An aspartate in a loop, wedged between a proline and an arginine, was the landmark of this site on bacterial 3-(3-hydroxyphenyl)propionate hydroxylase. Facing it was a 68-residue minibinder of three helices.

Target sequence: MRFKPMPQYYGGALVREGEAKHSPVGKMFIQPKVTLENGDVTLLDNAIGANFAVIGWGCNPLWGMSDEQIQQWRALGTRFIQVVPEVQIHTAQDNHDGVLRVGDTQGRLRSWFAQHNASLVVMRPDRFVAATAIPQTLGKTLNKLASVMTLTRPDADVSVEKVA

Starting binder: NEELLRYFRRFFRAFREFYLSDDPDDRRYYLRRAVRAFREGRRYLRRHGARLIVKLMESFFRLLLRAA

Computed backbone of the complex, before any changes:
């Protein structure tokens, strides 16, 4: 494990929502342990791989997406992850077709989502947080992110906005 | 399609390791790997019509060049 603090980006493939200093957007996501449905405990990164991810705390991330968005983001290899309390991995009664259900082994994901007043996070393949959302806003957030990525223009002063 | 995403994942794996590395030799190594994966991946994906994936890789490649 490297001990260097992670850099921040305020531009690129990001969707910002207000004041950047306290936002998780543009920062690298935490590296929590999760419990898989087969009982194995692993780092969340191993479950995601080098892919986009849409991760919901308690909620199924697909519920905030249109069928067209689901198809588009799946074509990019996006991982859809529903995080639940560990004791609920097998007892949650909702349909989670097309979603990887994982347990919050250490409670760190619960704390992260509570701290940031979000129930969804969109993660870039490089582990940077691209956006936070709630189910009602996820669709619009993903549209903004797709627009930023396809325009390919970086935000001005990304290097200036880095914390020194 | 998993085959089309192979270069995408290889690129982002190297990109991430470059970003996490403090050692100059490791940074150079992962930068070279990321650039190679980008060049080969773009060529392969263009041949297969995977234009959205190419645009995503080009977007992040520009970020890589700025970080290098």
């Amino acid at each position: 494990m490297r001990f260097k603090p992670m850099p921040q980006y305020y531009g690129g493939a990001l969707v910002r929502e207000g004041e950047a200093k306290h936002s998780p957007v543009g920062k690298m996501f935490i590296q929590p342990k999760v419990t898989l449905e087969n009982g194995d405990v692993t780092l969340l990164d191993n479950a995601i791989g080098a892919n986009f991810a849409v991760i919901g705390w308690g909620c199924n991330p697909l519920w905030g997406m249109s069928d067209e968005q689901i198809q588009q983001w799946r074509a990019l290899g996006t991982r859809f992850i529903q995080v639940v309390p560990e004791v609920q991995i097998h007892t949650a009664q909702d349909n989670h077709d097309g979603v990887l259900r994982v347990g919050d082994t250490q409670g760190r994901l619960r704390s992260w989502f509570a701290q940031h007043n979000a129930s969804l996070v969109v993660m870039r393949p490089d582990r940077f947080v691209a956006a936070t959302a709630i189910p009602q806003t996820l669709g619009k957030t993903l549209n903004k992110l797709a627009s930023v990525m396809t325009l390919t223009r970086p935000d001005a002063d990304v290097s200036v906005e880095k914390v020194a | 399609n998993e085959e089309l995403l192979r270069y995408f994942r290889r690129f982002f794996r190297a990109f991430r390791e470059f970003y996490l590395s403090d050692d100059p030799d490791d940074r150079r190594y992962y930068l070279r790997r990321a650039v190679r994966a980008f060049r080969e991946g773009r060529r392969y994906l263009r041949r297969h019509g995977a234009r959205l994936i190419v645009k995503l890789m080009e977007s992040f490649f520009r970020l890589l060049l700025r970080a290098a």

All structures here were predicted, and the changes in binding were computed from them rather than measured. Each trial was compared with the parent, meaning the best design up to that point.

### Trial 1: F15L

The F15L variant was predicted to bind far more tightly than the starting design, and it became the parent. On helix 1, both Phe15 and Leu15 rested against the target's Asp126, but the pose shifted. The binder's Tyr19 and Phe60 now reached that aspartate too, while its Asp22 moved from target Lys4 to Phe3 and its Leu56 left target Leu76. The smaller side chain plausibly let the binder settle around the aspartate's loop.

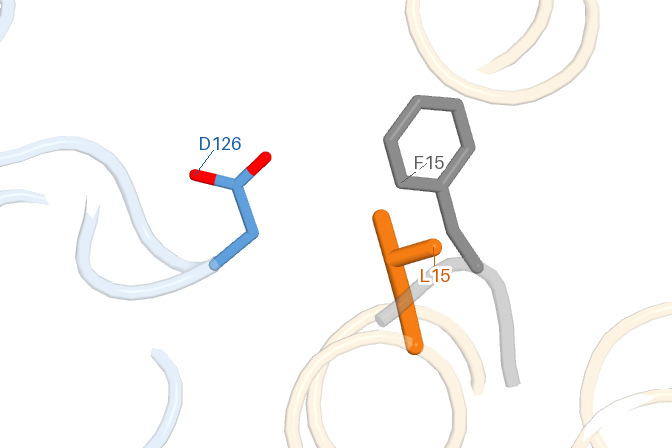
F15L beside target Asp126, with the old side chain in gray, the new one in orange and the target in blue. Each close-up shows one of several predicted models, with close polar atoms joined by dashes; a bond that most other predictions lack is treated as absent in the text.

### Trial 2: L20Y

Against the parent, L20Y lost on predicted binding and was dropped. Leu20, on helix 1, lay against the target's Met28. Tyrosine touched both Met28 and the target's Arg127, but the binder moved and its Asp22 came away from target Phe3. Making room for the larger, more polar ring may have cost more than the added contact returned.

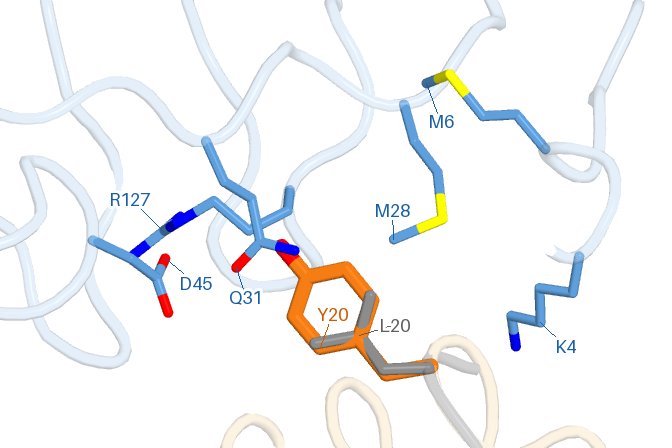
L20Y among target residues including Met28, Asp45 and Arg127.

### Trial 3: I53M+L63E

Once I53M+L63E was made, the modelled interaction was strengthened, and both helix 3 edits were carried forward. Ile53 had no steady partner, whereas Met53 reached the target's Leu76. Leu63 had only grazed target Tyr9, Gly12 and Arg124. Glu63 sat against Gly12, hydrogen-bonded to the target backbone at Ala13 and formed a salt bridge with Arg124.

A carboxylate suits a spot offering both a backbone NH and a positive charge, which leucine cannot satisfy. Still, the edits came together and the pose shifted, with binder Phe8 moving from target Pro125 to Leu76, so neither edit could be credited alone.

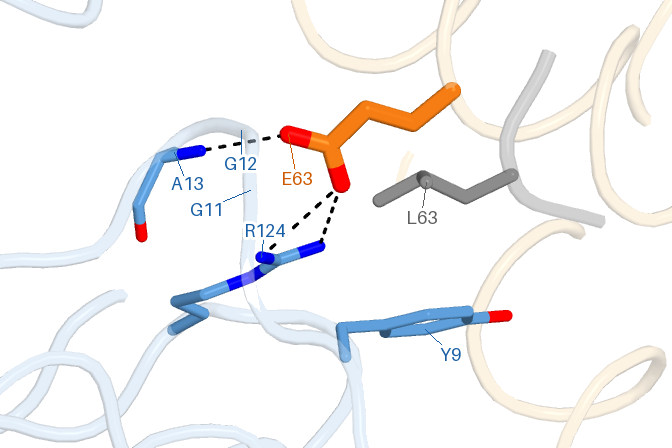
L63E with target Tyr9, Gly11, Gly12, Ala13 and Arg124.

### Trial 4: L65H

With L65H, the parent was matched in predicted binding and stayed in place. Leu65, on helix 3, only brushed the target's Ser159 and Val163, and histidine made no lasting contact in a shifted pose. There was apparently little at this position to lose.

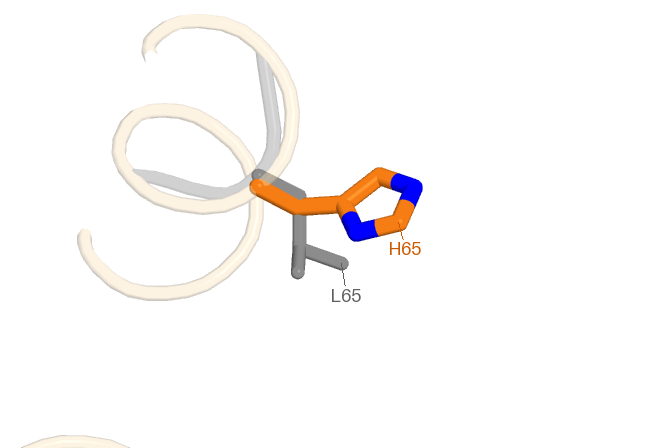
L65H, with the old binder laid onto the new pose and no target residue close enough to draw.

### Trial 5: R16I+L56Y

With R16I+L56Y installed, the binder was predicted to be far inferior, and the pair was discarded. In the parent, Arg16 on helix 1 lay along target Asp126 and Arg127, despite sharing the latter's charge, and Leu56 on helix 3 met target Leu76 and Met149.

The variant could not be placed reliably on the target, so there were no new contacts to interpret. Isoleucine may have been a poor partner for a charged surface, tyrosine may have crowded a hydrophobic patch, or both.

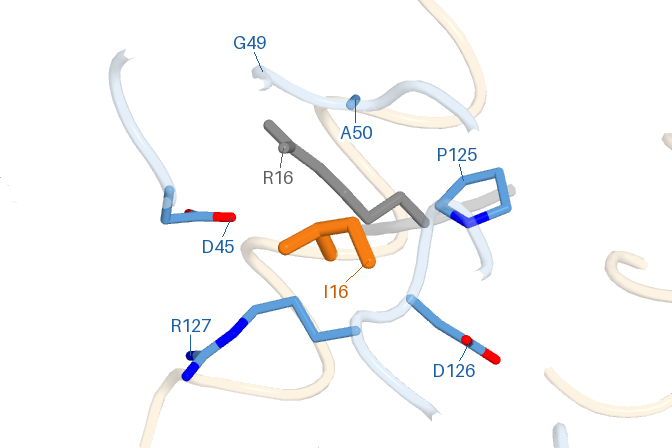
R16I with target residues including Asp45, Asp126 and Arg127.

### Trial 6: D22E+L65F

Relative to the parent, D22E+L65F seemed to leave predicted complex formation unaffected, so neither edit was kept. In the loop after helix 1, Asp22 had skimmed the target's Arg2, and the longer Glu22 leaned on target Phe3. On helix 3, Phe65 found no steady partner, just as histidine had found none.

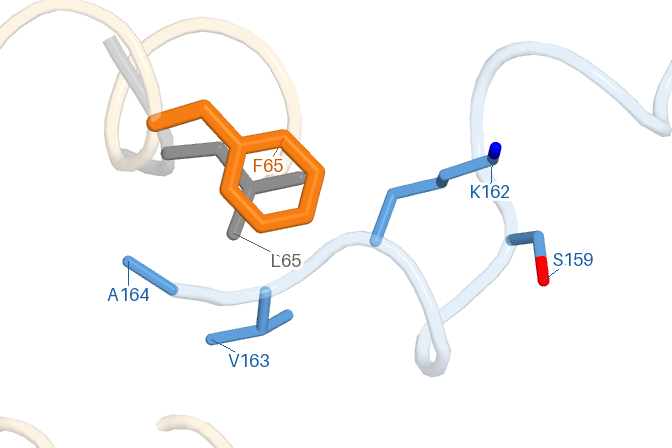
L65F with target Ser159, Lys162, Val163 and Ala164.

### Trial 7: L56V

The L56V variant was computed to bind more tightly than the parent and replaced it. Leu56, on helix 3, had touched the target's Leu76 and Met149. Valine kept both and added target Phe52, while binder Tyr19 picked up target Met6. Since a shorter side chain reached more of this hydrophobic patch, a snugger fit was the likely explanation, even though valine generally favors helices less than leucine does.

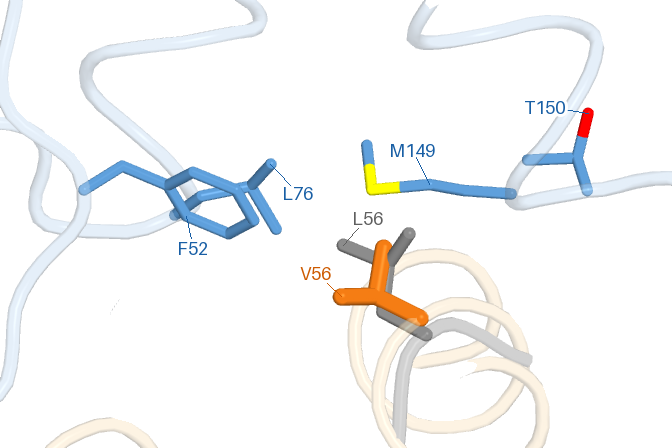
L56V with target Phe52, Leu76, Met149 and Thr150.

### Trial 8: F38Y

Against the parent, F38Y likely tied on predicted binding and was not adopted. Phe38, on helix 2, had rested on the target's Val160. Tyrosine gave up that contact, as did the neighboring binder Arg39, which suggested that this loop near the target's C-terminus contributed little.

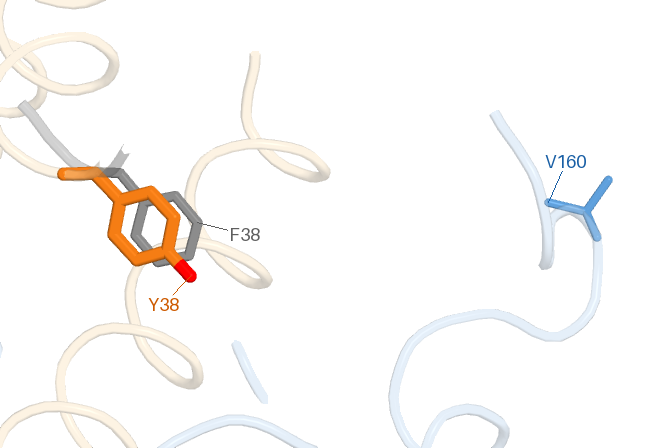
F38Y with target Val160.

### Trial 9: K55Q

After K55Q, the modelled interaction was preserved, and the parent stood. Lysine and glutamine at this helix 3 position both lay against the target's Thr150, so the contact did not appear to need a positive charge.

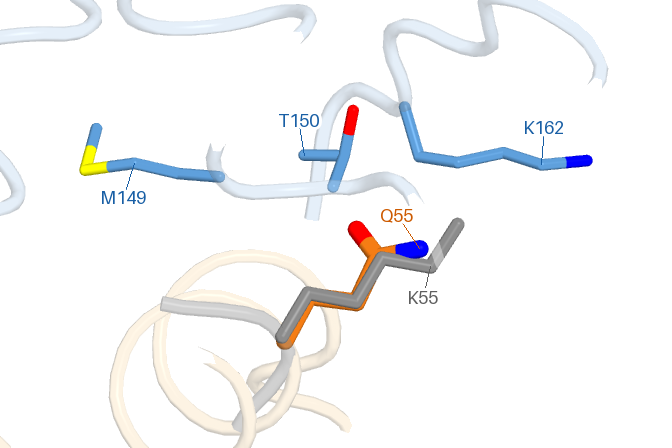
K55Q with target Met149, Thr150 and Lys162.

### Trial 10: F61V+R66D

F61V+R66D matched the parent as a predicted binder and was set aside. On helix 3, Val61 held the contact that Phe61 had made with target Val160. Arg66 had sat near the target's Arg153, and aspartate removed that pairing of like charges without finding a steady partner.

Elsewhere, binder Arg39 gained a hydrogen bond to the backbone of target Val160, and binder Arg42 a salt bridge with target Asp157. Losses, including binder Val56 leaving target Leu76, may have offset these.

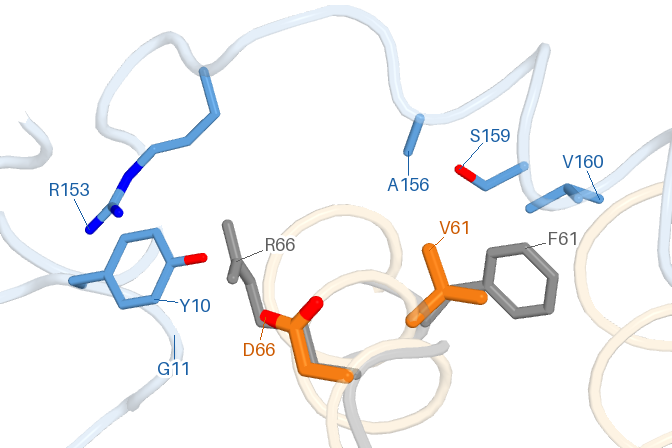
F61V+R66D with target residues including Tyr10, Arg153 and Val160.

### Trial 11: S59N

With S59N installed, the binder was predicted to be equivalent, so serine stayed. Both residues touched the target's Met149 from helix 3, and asparagine added a hydrogen bond to the backbone of target Val148. Meanwhile, binder Phe38 and Arg39 came off target Val160. A new hydrogen bond often just replaces one made to water, which could explain the tie.

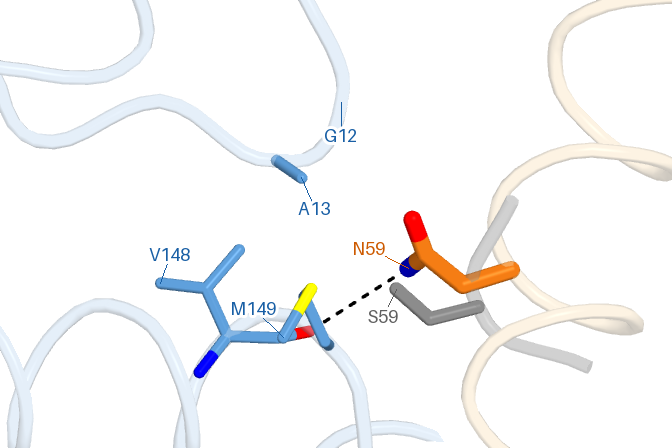
S59N with target Gly12, Ala13, Val148 and Met149.

### Trial 12: R66A

Relative to the parent, R66A appeared to leave computed complex formation unchanged and was not kept. Alanine removed the helix 3 charge near target Arg153 and touched target Tyr10 instead. Any repulsion between the two arginines was probably mild.

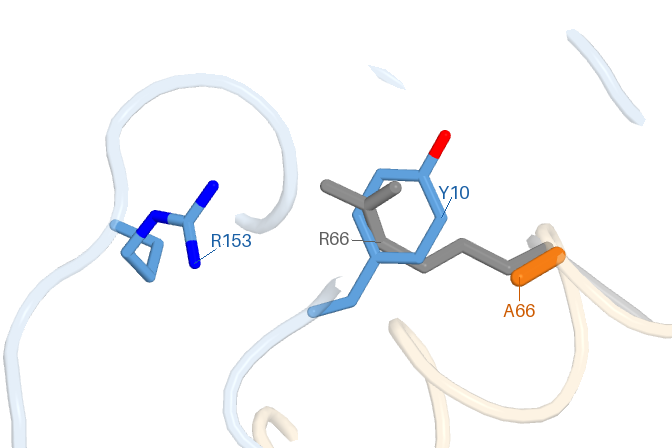
R66A with target Tyr10 and Arg153.

### Trial 13: F60D

The F60D variant was predicted to bind more weakly than the parent, so Phe60 was retained. From helix 3, its ring had nestled among the target's Ala13, Phe52, Arg124, Pro125, Asp126 and Met149. Aspartate traded that packing for a hydrogen bond to the Ala13 backbone and a salt bridge with Arg124.

The pose also shifted, separating binder Leu15 from target Asp126 and breaking the salt bridge between binder Arg16 and target Asp45. Good polar contacts apparently could not make up for emptying a partly hydrophobic pocket and placing a charge there.

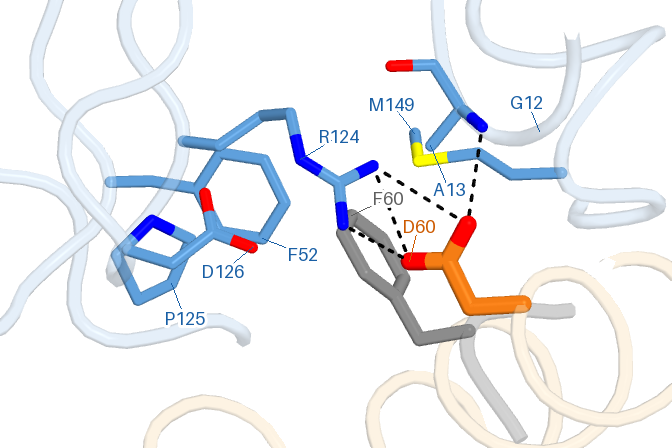
F60D with target residues including Ala13, Phe52, Arg124 and Met149.

### Trial 14: S59E

Against the parent, S59E was a likely tie in modelled binding and went no further. Glutamate lay on the target's Met149 as serine had, and binder Arg42 gained a salt bridge with target Asp157. Taken with asparagine, this suggested that position 59 accepted polar side chains of varied length.

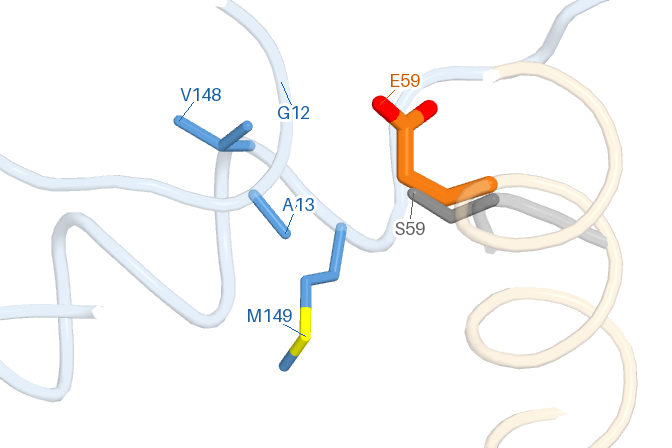
S59E with target Gly12, Ala13, Val148 and Met149.

### Trial 15: F61Y

Once F61Y was made, the predicted interaction held level, and the parent remained. Tyrosine lost the contact Phe61 had made from helix 3 to target Val160, and binder Leu65 left target Val163. Contacts with the target's tail again looked dispensable.

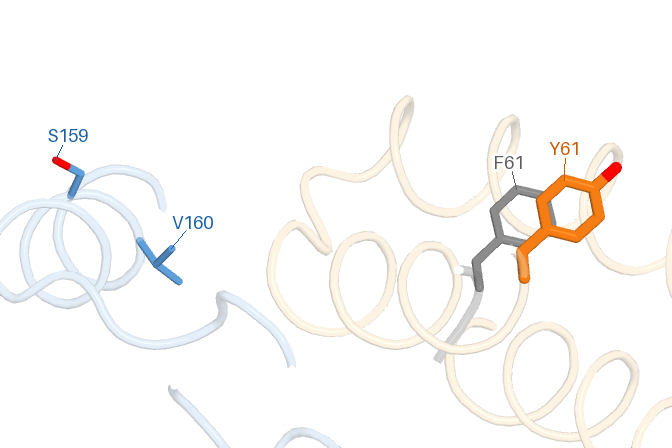
F61Y with target Ser159 and Val160.

### Trial 16: L31A

With L31A, the parent was equalled in expected binding but not replaced. Leu31, on helix 2, had touched the target's Val163, and the shorter alanine made no stable contact. That bit of hydrophobic packing seemed to be worth little.

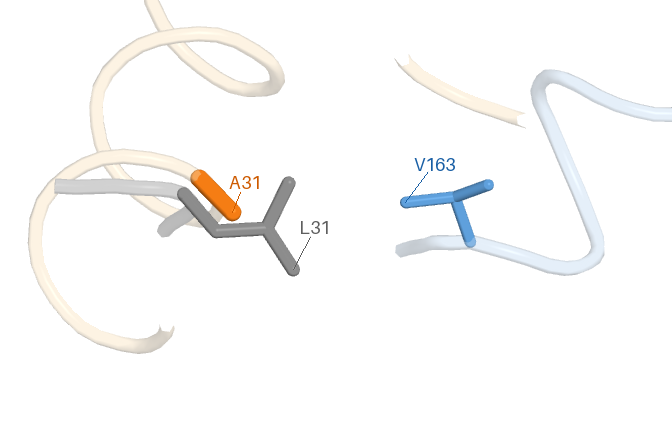
L31A with target Val163.

### Trial 17: R32F

Installing R32F gave an equivalent binder in the prediction, and the edit was left out. Arg32, on helix 2, scarcely reached Ala164, the last residue of the target chain, and phenylalanine settled on nothing. The ring presumably had no surface there to bury itself against.

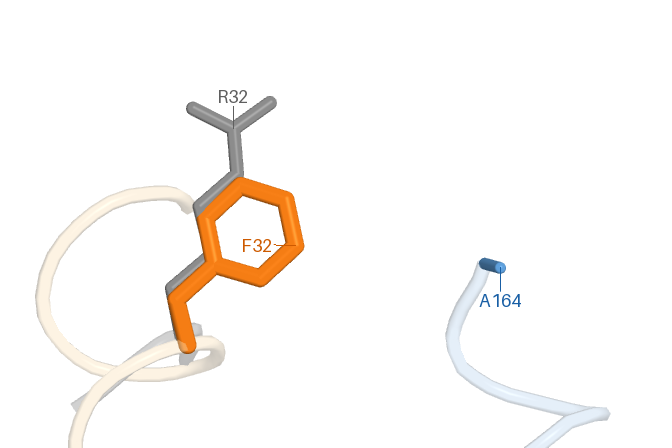
R32F with target Ala164.

### Trial 18: R66E

Relative to the parent, R66E seemed neither to favor nor to disfavor the modelled complex, so Arg66 stayed. Glutamate removed the like charge near target Arg153 but formed no salt bridge with it, only grazing target Tyr9. As with alanine and aspartate, the charge at this end of helix 3 appeared unimportant.

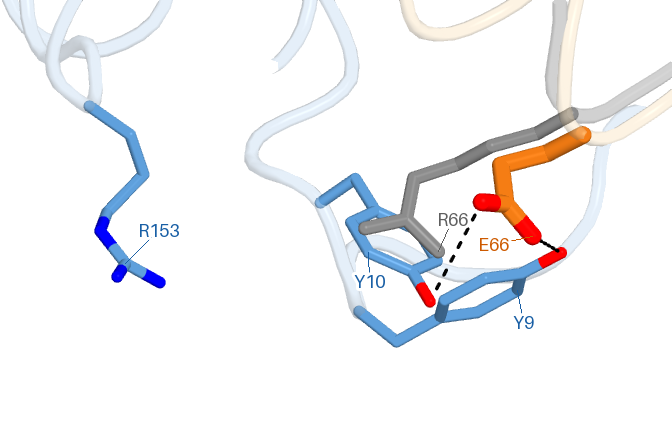
R66E with target Tyr9, Tyr10 and Arg153.

### Trial 19: R16Y

The R16Y variant and the parent were predicted to bind about equally, and the parent was kept. Arg16, on helix 1, had formed a salt bridge with target Asp45 while lying against target Asp126 and the like-charged Arg127. Tyrosine kept that packing, hydrogen-bonded to Asp45 and also reached target Met28. A long side chain with a hydrogen-bond donor apparently served as well as a charged one.

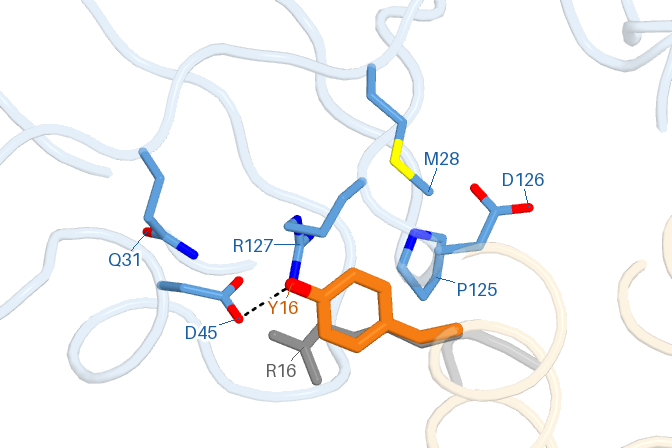
R16Y with target residues including Met28, Asp45, Asp126 and Arg127.

### The best design

The best design came from trial 7 and carried F15L+I53M+L56V+L63E. It was predicted to bind far better than the start, with a confidently modelled interface.

Final binder: NEELLRYFRRFFRALREFYLSDDPDDRRYYLRRAVRAFREGRRYLRRHGARLMVKVMESFFRELLRAA

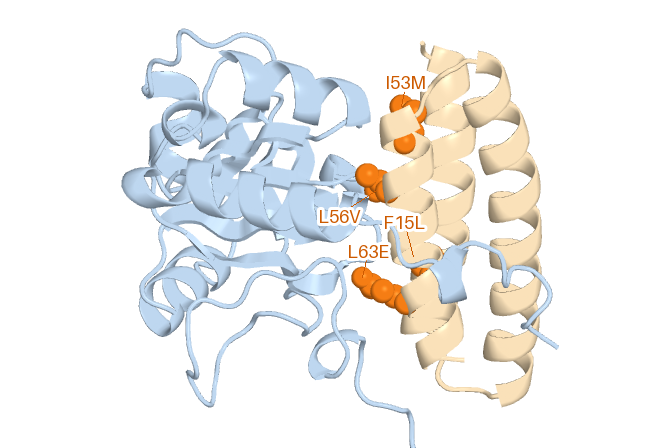
The whole final complex, with the target in pale blue, the binder in pale orange and the side chains that differ from the start as orange spheres.

### What this target wants

The predictions favored a binder that held the target's Arg124 to Phe128 stretch and its hydrophobic patch of Phe52, Leu76 and Met149, using helices 1 and 3. On helix 1, that meant leucine over phenylalanine at 15, leucine over tyrosine at 20, and a long donor at 16, either arginine or tyrosine, facing target Asp45. The binder's Leu5, Phe8, Arg9, Phe12 and Tyr19 also lined the interface but were never varied.

On helix 3, the predictions favored a compact valine at 56 and a pocket-filling phenylalanine at 60. Methionine at 53 and glutamate at 63 were favored as a pair, with the glutamate meeting target Arg124 and the Ala13 backbone. Binder positions 55, 59 and 66 tolerated the changes tried, as did those facing the target's tail (31, 32, 38, 61 and 65), without any predicted gain.

The things to avoid, on these predictions, were aromatic bulk at 15 or 20, the R16I+L56Y combination, and giving up the ring at 60 for an aspartate, even one that made a salt bridge.